Mutating a minibinder against a PilT-like protein from Mesorhizobium

The target was a PilT-like protein from Mesorhizobium, with this sequence: MSEGPNLLLDTCAMIFVANDSPIDPRASREISEAAYDGRLYLSPMSAWEIGIGVAKGRLNLPLAPLDFVDRFIERMSAKLSAVSPAILIASSNLPGPPHGDPMDRILMASARALDMVLVTRDEPILRYGRNGHLRTLAC

The starting minibinder had this sequence: GLSEAELKALVRPAVHATRRAIDELYERGEEAVARIGSGRLRRRAQEELDAAYRKANRDLFFFAKDL

Computed backbone of the complex, before any changes:
């Protein structure tokens, strides 16, 4: 049986992990364990964010966006989380409410609905988690 | 020989034990770093410890994944 919660990476966390950029060492340890146990997840919305980031010149990647995402999934044995109509609708009605753009709210709604820990370094999301609305892991 | 599934099942407990050992060494390292009086040396030592811990966890993951 797996020994911990499912982890959902936000887009920034995904990129940091892909690039071996320094992150919080305890978060790095948790991410590695989740990947080994088959508990590491991405949202399809992160693929959208990567695609638009490259198209707008905000991201430079050594691969086409889809190849980058596919390579990450293979390398980390990651899984795609569901983005259902229920999750999308819930993203507009999060308690609190949180500040955040639609992509952040969809990730937060996904993590809540699917019982995952959202891995992020975004302070507004971390604060939302400290208020008890969401489980988070600062990276 | 063993099947891939059988090998992975045999190795899994050792991987988890190795993770625990890495965690214990990191905690001992943090205790040692905390005793350094110089703030500059302490920060540098912490950075090196963190880098080593990240590397150890990453290397274990890729070793275990490829079995």
């Amino acid at each position: 049986m797996s020994e911990g919660p499912n982890l959902l990476l936000d887009t920034c966390a995904m990129i940091f992990v892909a690039n071996d950029s320094p992150i919080d060492p305890r978060a790095s340890r948790e991410i590695s364990e989740a990947a080994y146990d088959g508990r590491l997840y991405l949202s399809p919305m992160s693929a959208w964010e990567i695609g638009i980031g490259v198209a707008k010149g905000r991201l430079n990647l050594p691969l086409a966006p889809l190849d980058f995402v596919d390579r990450f999934i293979e390398r980390m044995s990651a899984k795609l989380s569901a983005v259902s109509p229920a999750i999308l609708i819930a993203s507009s009605n999060l308690p609190g409410p949180p500040h955040g753009d639609p992509m952040d709210r969809i990730l937060m709604a996904s993590a809540r609905a699917l019982d995952m820990v959202l891995v992020t370094r975004d302070e507004p999301i971390l604060r939302y988690g400290r208020n008890g609305h969401l489980r988070t892991l600062a990276c | 020989g063993l099947s891939e599934a059988e090998l992975k099942a045999l190795v899994r407990p050792a991987v988890h034990a190795t993770r625990r050992a890495i965690d214990e060494l990191y905690e001992r390292g943090e205790e040692a770093v905390a005793r350094i009086g110089s703030g500059r040396l302490r920060r540098r030592a912490q950075e090196e410890l963190d880098a080593a811990y990240r590397k150890a966890n990453r290397d274990l993951f890729f070793f275990a994944k490829d079995l």

All structures and outcomes here were predicted rather than measured, so real binding may differ.

The first design made the mutations E30P, R54M and F61Y in the starting binder, our initial template, and was predicted to bind worse. In the template, E30 formed a salt bridge with target R26, R54 hydrogen-bonded to the backbone of target I23, and F61 rested against target A35, Y36 and M76. The variant could not be placed reliably, so the cause remained open, and the template was kept.

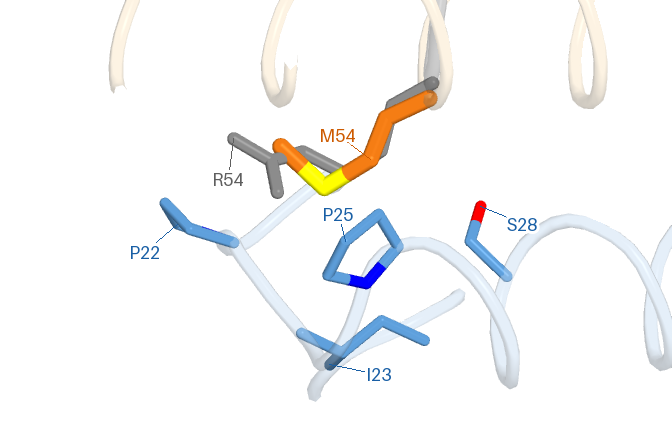
R54M overlaid on the template's pose, with the old side chain in gray, the new one in orange, and target P22, I23, P25 and S28 in blue. Throughout, dashed lines are the polar contacts of just the one model drawn; only those that persist from model to model count as bonds in the text.

L7Q, in the binder's first helix, was computed to be favorable. Neither leucine nor glutamine made a lasting contact with the target, so the interface did not explain the gain. This design became the template.

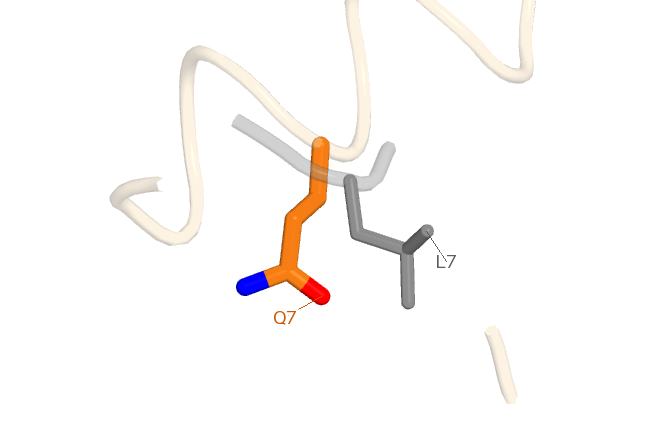
L7Q, with no target residue near enough to draw.

With R12L, E30D and F61S, the modelled interaction got much weaker. Binder R12 had only grazed target Y36, while E30 and F61 had held their salt bridge and hydrophobic contacts. Replacing a large ring with a small polar serine was a plausible cause, but the variant had no dependable pose and the mutations were not separated. All were dropped.

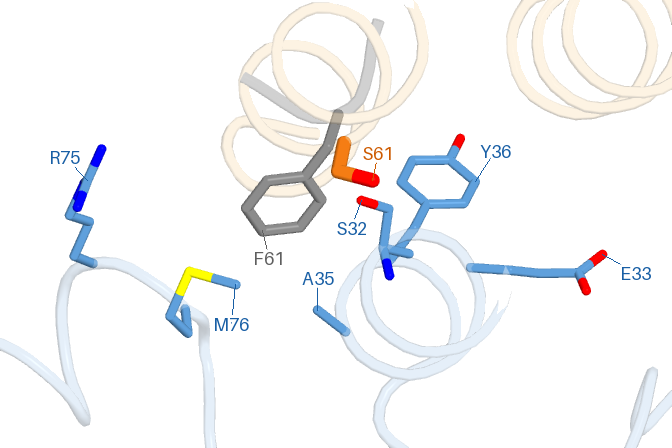
F61S overlaid on the template's pose, near target S32, E33, A35, Y36, R75 and M76.

The next design combined R19F, L25A and R43E and was predicted to bind much better. R19, in the first helix, had lain against target R29 and E33, putting its positive charge close to that of R29. Phenylalanine covered target R29, S32, E33 and Y36 with no charge to repel. Nearby, binder R12 and H16 settled against target Y36, and H16 also met target E33, although binder K65 lost its hydrogen bond to the backbone of target E74.

Positions 25 and 43 had no steady contacts, which made R19F the likeliest contributor, though it was never tested alone. All three mutations entered the template.

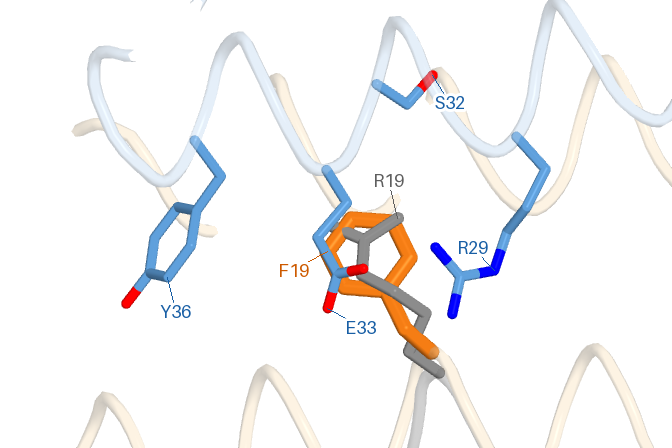
R19F beside target R29, S32, E33 and Y36.

P13A, A32R and F63I came next, and the modelled interface improved. None of these positions engaged the target consistently, before or after, but binder R12 gained a salt bridge with target E3. Alanine suits a helix better than proline, so P13A may have steadied the turn carrying R12, although its share of the gain was unknown. This design took over as the template.

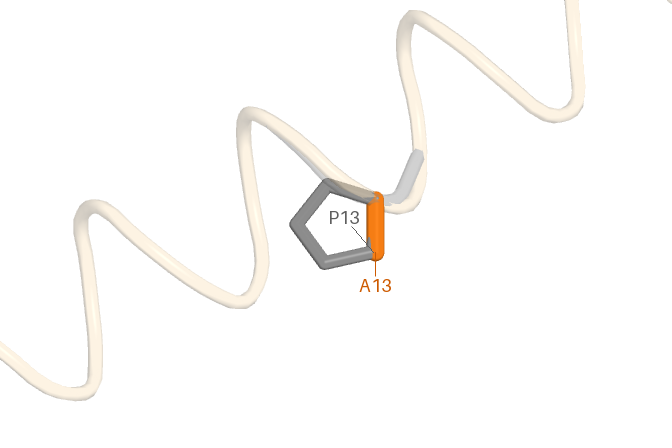
P13A, with no target residue within drawing distance.

Q7L, E30L and R40E together left predicted binding about the same. Leucine at position 30 only brushed target R26, but binder E27 took up a salt bridge with that arginine, perhaps compensating for the missing glutamate. Binder R12 lost its pairing with target E3, while positions 7 and 40 stayed out of the interface. The template was retained.

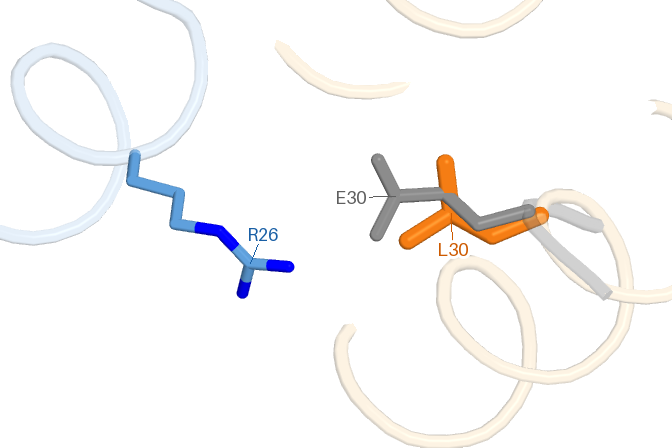
E30L beside target R26.

When V15L, D50V and N57W were introduced, the modelled interface deteriorated sharply. V15 had touched target Y36, and in the second helix D50 and N57 had touched target P25 and R29, respectively. No reliable pose emerged for the variant. Larger side chains, especially tryptophan, may have crowded positions that already met the target. The design was discarded.

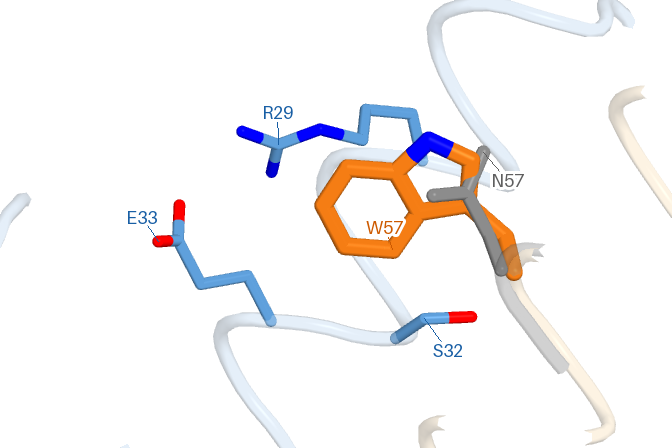
N57W overlaid on the template's pose, with target R29, S32 and E33.

The combination of Y26W, R58H and F62Y was computed to be unfavorable. W26 sat more fully against target P25 and R26 than tyrosine had, and Y62 added a hydrogen bond to target R75 while losing touch with target M76. H58 made only glancing contacts in place of arginine's salt bridge with target D20. The losses may have outweighed the gains, and the template stood.

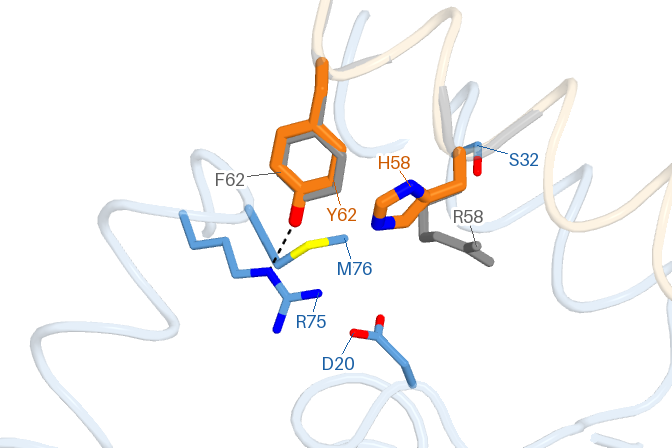
F62Y and R58H with target D20, S32, R75 and M76.

A design carrying R20Q, D50W and Y53F was predicted to bind much worse. The mutated positions kept their partners: Q20 still skimmed target R29, W50 met target P25, and F53 met both. Elsewhere, binder E30 lost its salt bridge with target R26, and binder K65 regained its backbone hydrogen bond. These shifts did not clearly explain so large a drop, though tryptophan's bulk or the missing tyrosine hydroxyl may have mattered. Nothing was carried forward.

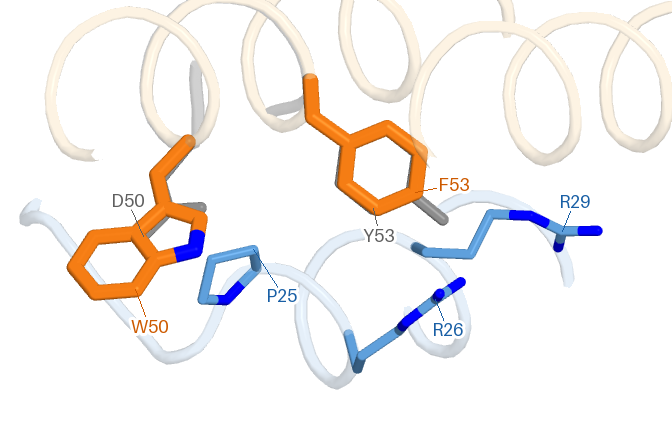
Y53F and D50W near target P25, R26 and R29.

R12Y, F19W and K65Y made the modelled interaction far weaker. In the template, R12 paired with the acidic target residues E3 and D37, F19 lay across target R29, S32 and E33, and K65 hardly reached the target. Lost charge pairing or an oversized ring at position 19 could have contributed, but the variant's placement was too uncertain to tell. It was set aside.

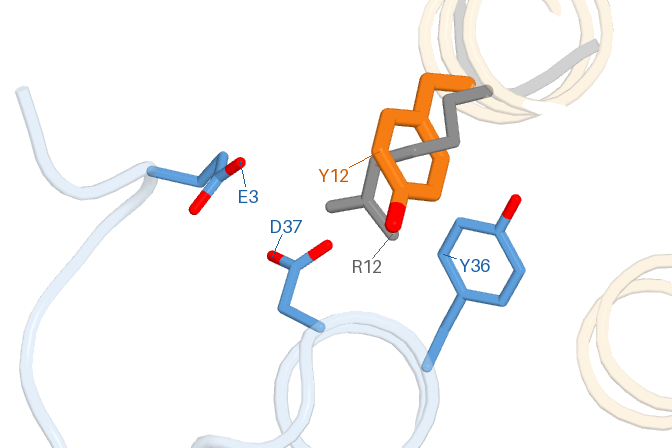
R12Y overlaid on the template's pose, beside target E3, Y36 and D37.

G39S, in the second helix, was computed to be roughly neutral. Neither glycine nor serine held a contact with the target, and the template kept its glycine.

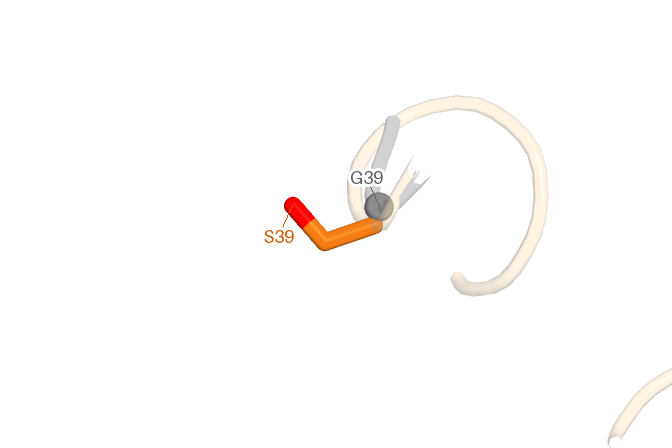
G39S, with no target residue close enough to show.

Predicted binding was also about unchanged with F62Q. The phenylalanine, in the second helix, had leaned on target R75 and M76, whereas glutamine hydrogen-bonded to the backbone of R75. Binder K65 also bonded to the backbone of target E74. Polar contacts apparently made up for the lost packing, but the mutation was not adopted.

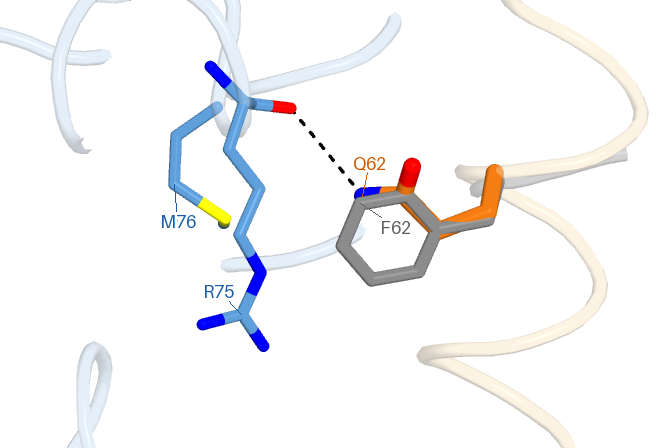
F62Q next to target R75 and M76.

R12Y, Y53S and R54M were computed to be strongly unfavorable as a set. Y12 contacted target M1 and Y36 and bonded to the M1 backbone, but gave up the salt bridges with target E3 and D37. S53 scarcely reached target P25, where tyrosine had covered both P25 and R29. M54 stayed against the target's P22 to P25 stretch, yet its side chain could not donate arginine's hydrogen bond to the I23 backbone. Any of these losses could have mattered, and the template was unchanged.

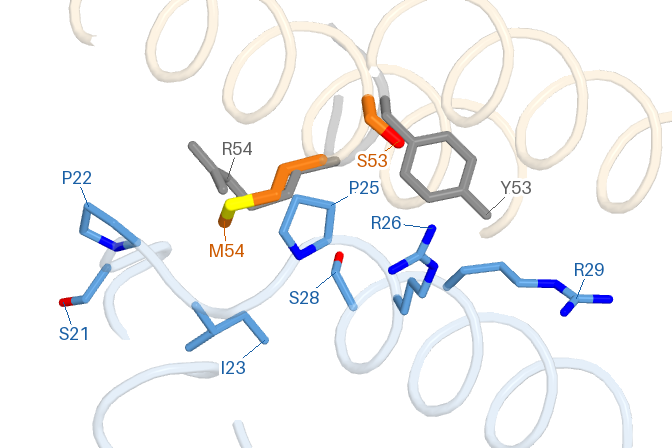
R54M and Y53S with target S21, P22, I23, P25, R26, S28 and R29.

With Q7L, E24R and L41E, the modelled interaction stayed about as strong. None of these positions had a steady partner on the target. Binder R20 gained a salt bridge with target E33 but also approached the positive target R29, so attraction and repulsion may have cancelled. The backbone bond from binder K65 reappeared as well. The template remained in place.

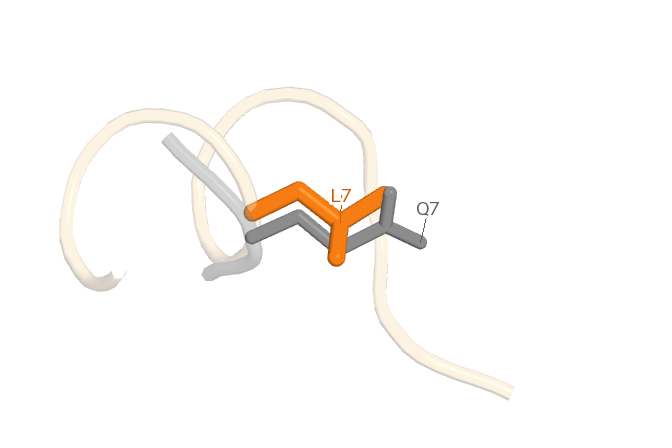
Q7L, with no target residue in drawing range.

F62H made little difference to predicted binding. Histidine kept the contact with target R75 but not with M76, and binder K65 again bonded to the backbone of target E74. Like the glutamine result, this suggested that position 62 tolerated polar side chains. The template kept phenylalanine.

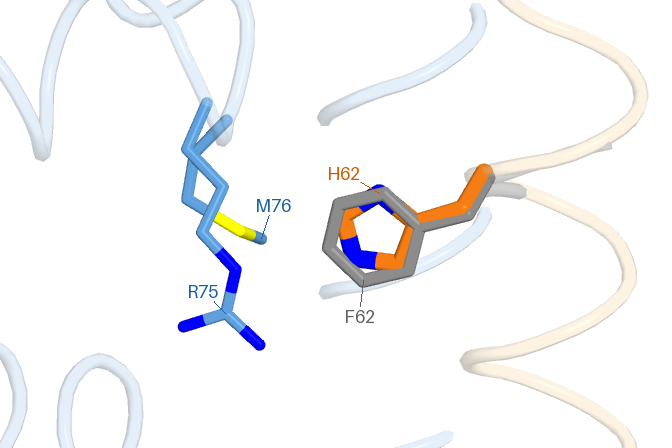
F62H beside target R75 and M76.

The single mutation F61W, in the second helix, was predicted to bind far worse. Tryptophan retained phenylalanine's contacts with target A35, Y36 and M76 and extended to target S32 and R75, while binder R12 came away from target Y36. The larger ring touched more of the target but probably fitted less well, perhaps disturbing the packing around it. It was not kept.

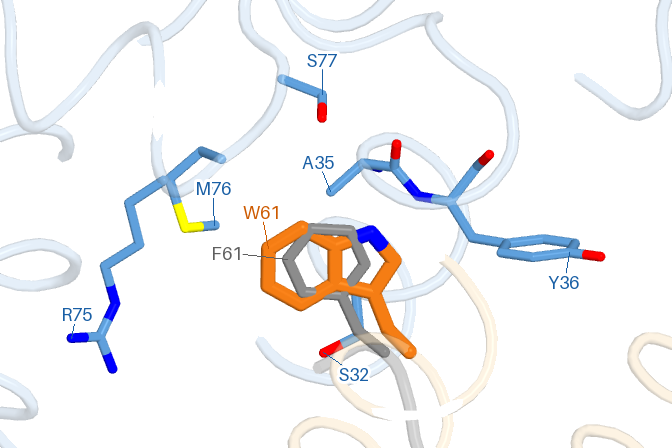
F61W among target S32, A35, Y36, R75, M76 and S77.

The best design overall carried L7Q, P13A, R19F, L25A, A32R, R43E and F63I. It had a confidently modelled interface and was predicted to bind much better than the start. Its sequence was: GLSEAEQKALVRAAVHATFRAIDEAYERGEERVARIGSGRLRERAQEELDAAYRKANRDLFFIAKDL

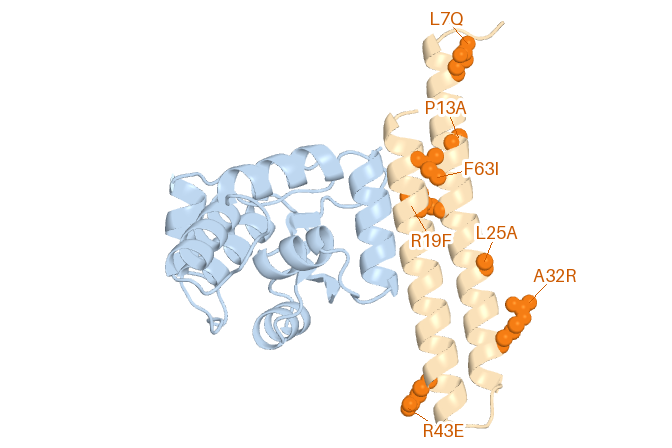
The final complex, with the target in pale blue, the binder in pale orange, and side chains that differ from the start as orange spheres.

Against this target, the predictions favored aromatic side chains of the right size: binder F19 across target R29, S32 and E33, binder Y53 against target P25 and R29, and binder F61 against target A35, Y36 and M76. Binder V15, H16 and A64 added packing around target Y36, while binder D50 and N57 met target P25 and R29. Complementary charges accompanied these contacts, with binder R12 pairing with target E3 and D37, D23 with target R29, E30 with target R26, and R58 with target D20. Binder R54 supplied a hydrogen bond to the target backbone. Position 62 accepted phenylalanine, glutamine or histidine, and some gains came from positions that made no steady contact at all.

The clearest thing to avoid was tryptophan at binder position 61, the only unfavorable mutation tested alone. Less directly, the combined designs argued against a positive charge at 19, tryptophan at 19, 50 or 57, serine at 53 or 61, and removing the arginines at 12, 54 and 58. The predictions favored a close fit and matched charges over simply touching more of the target.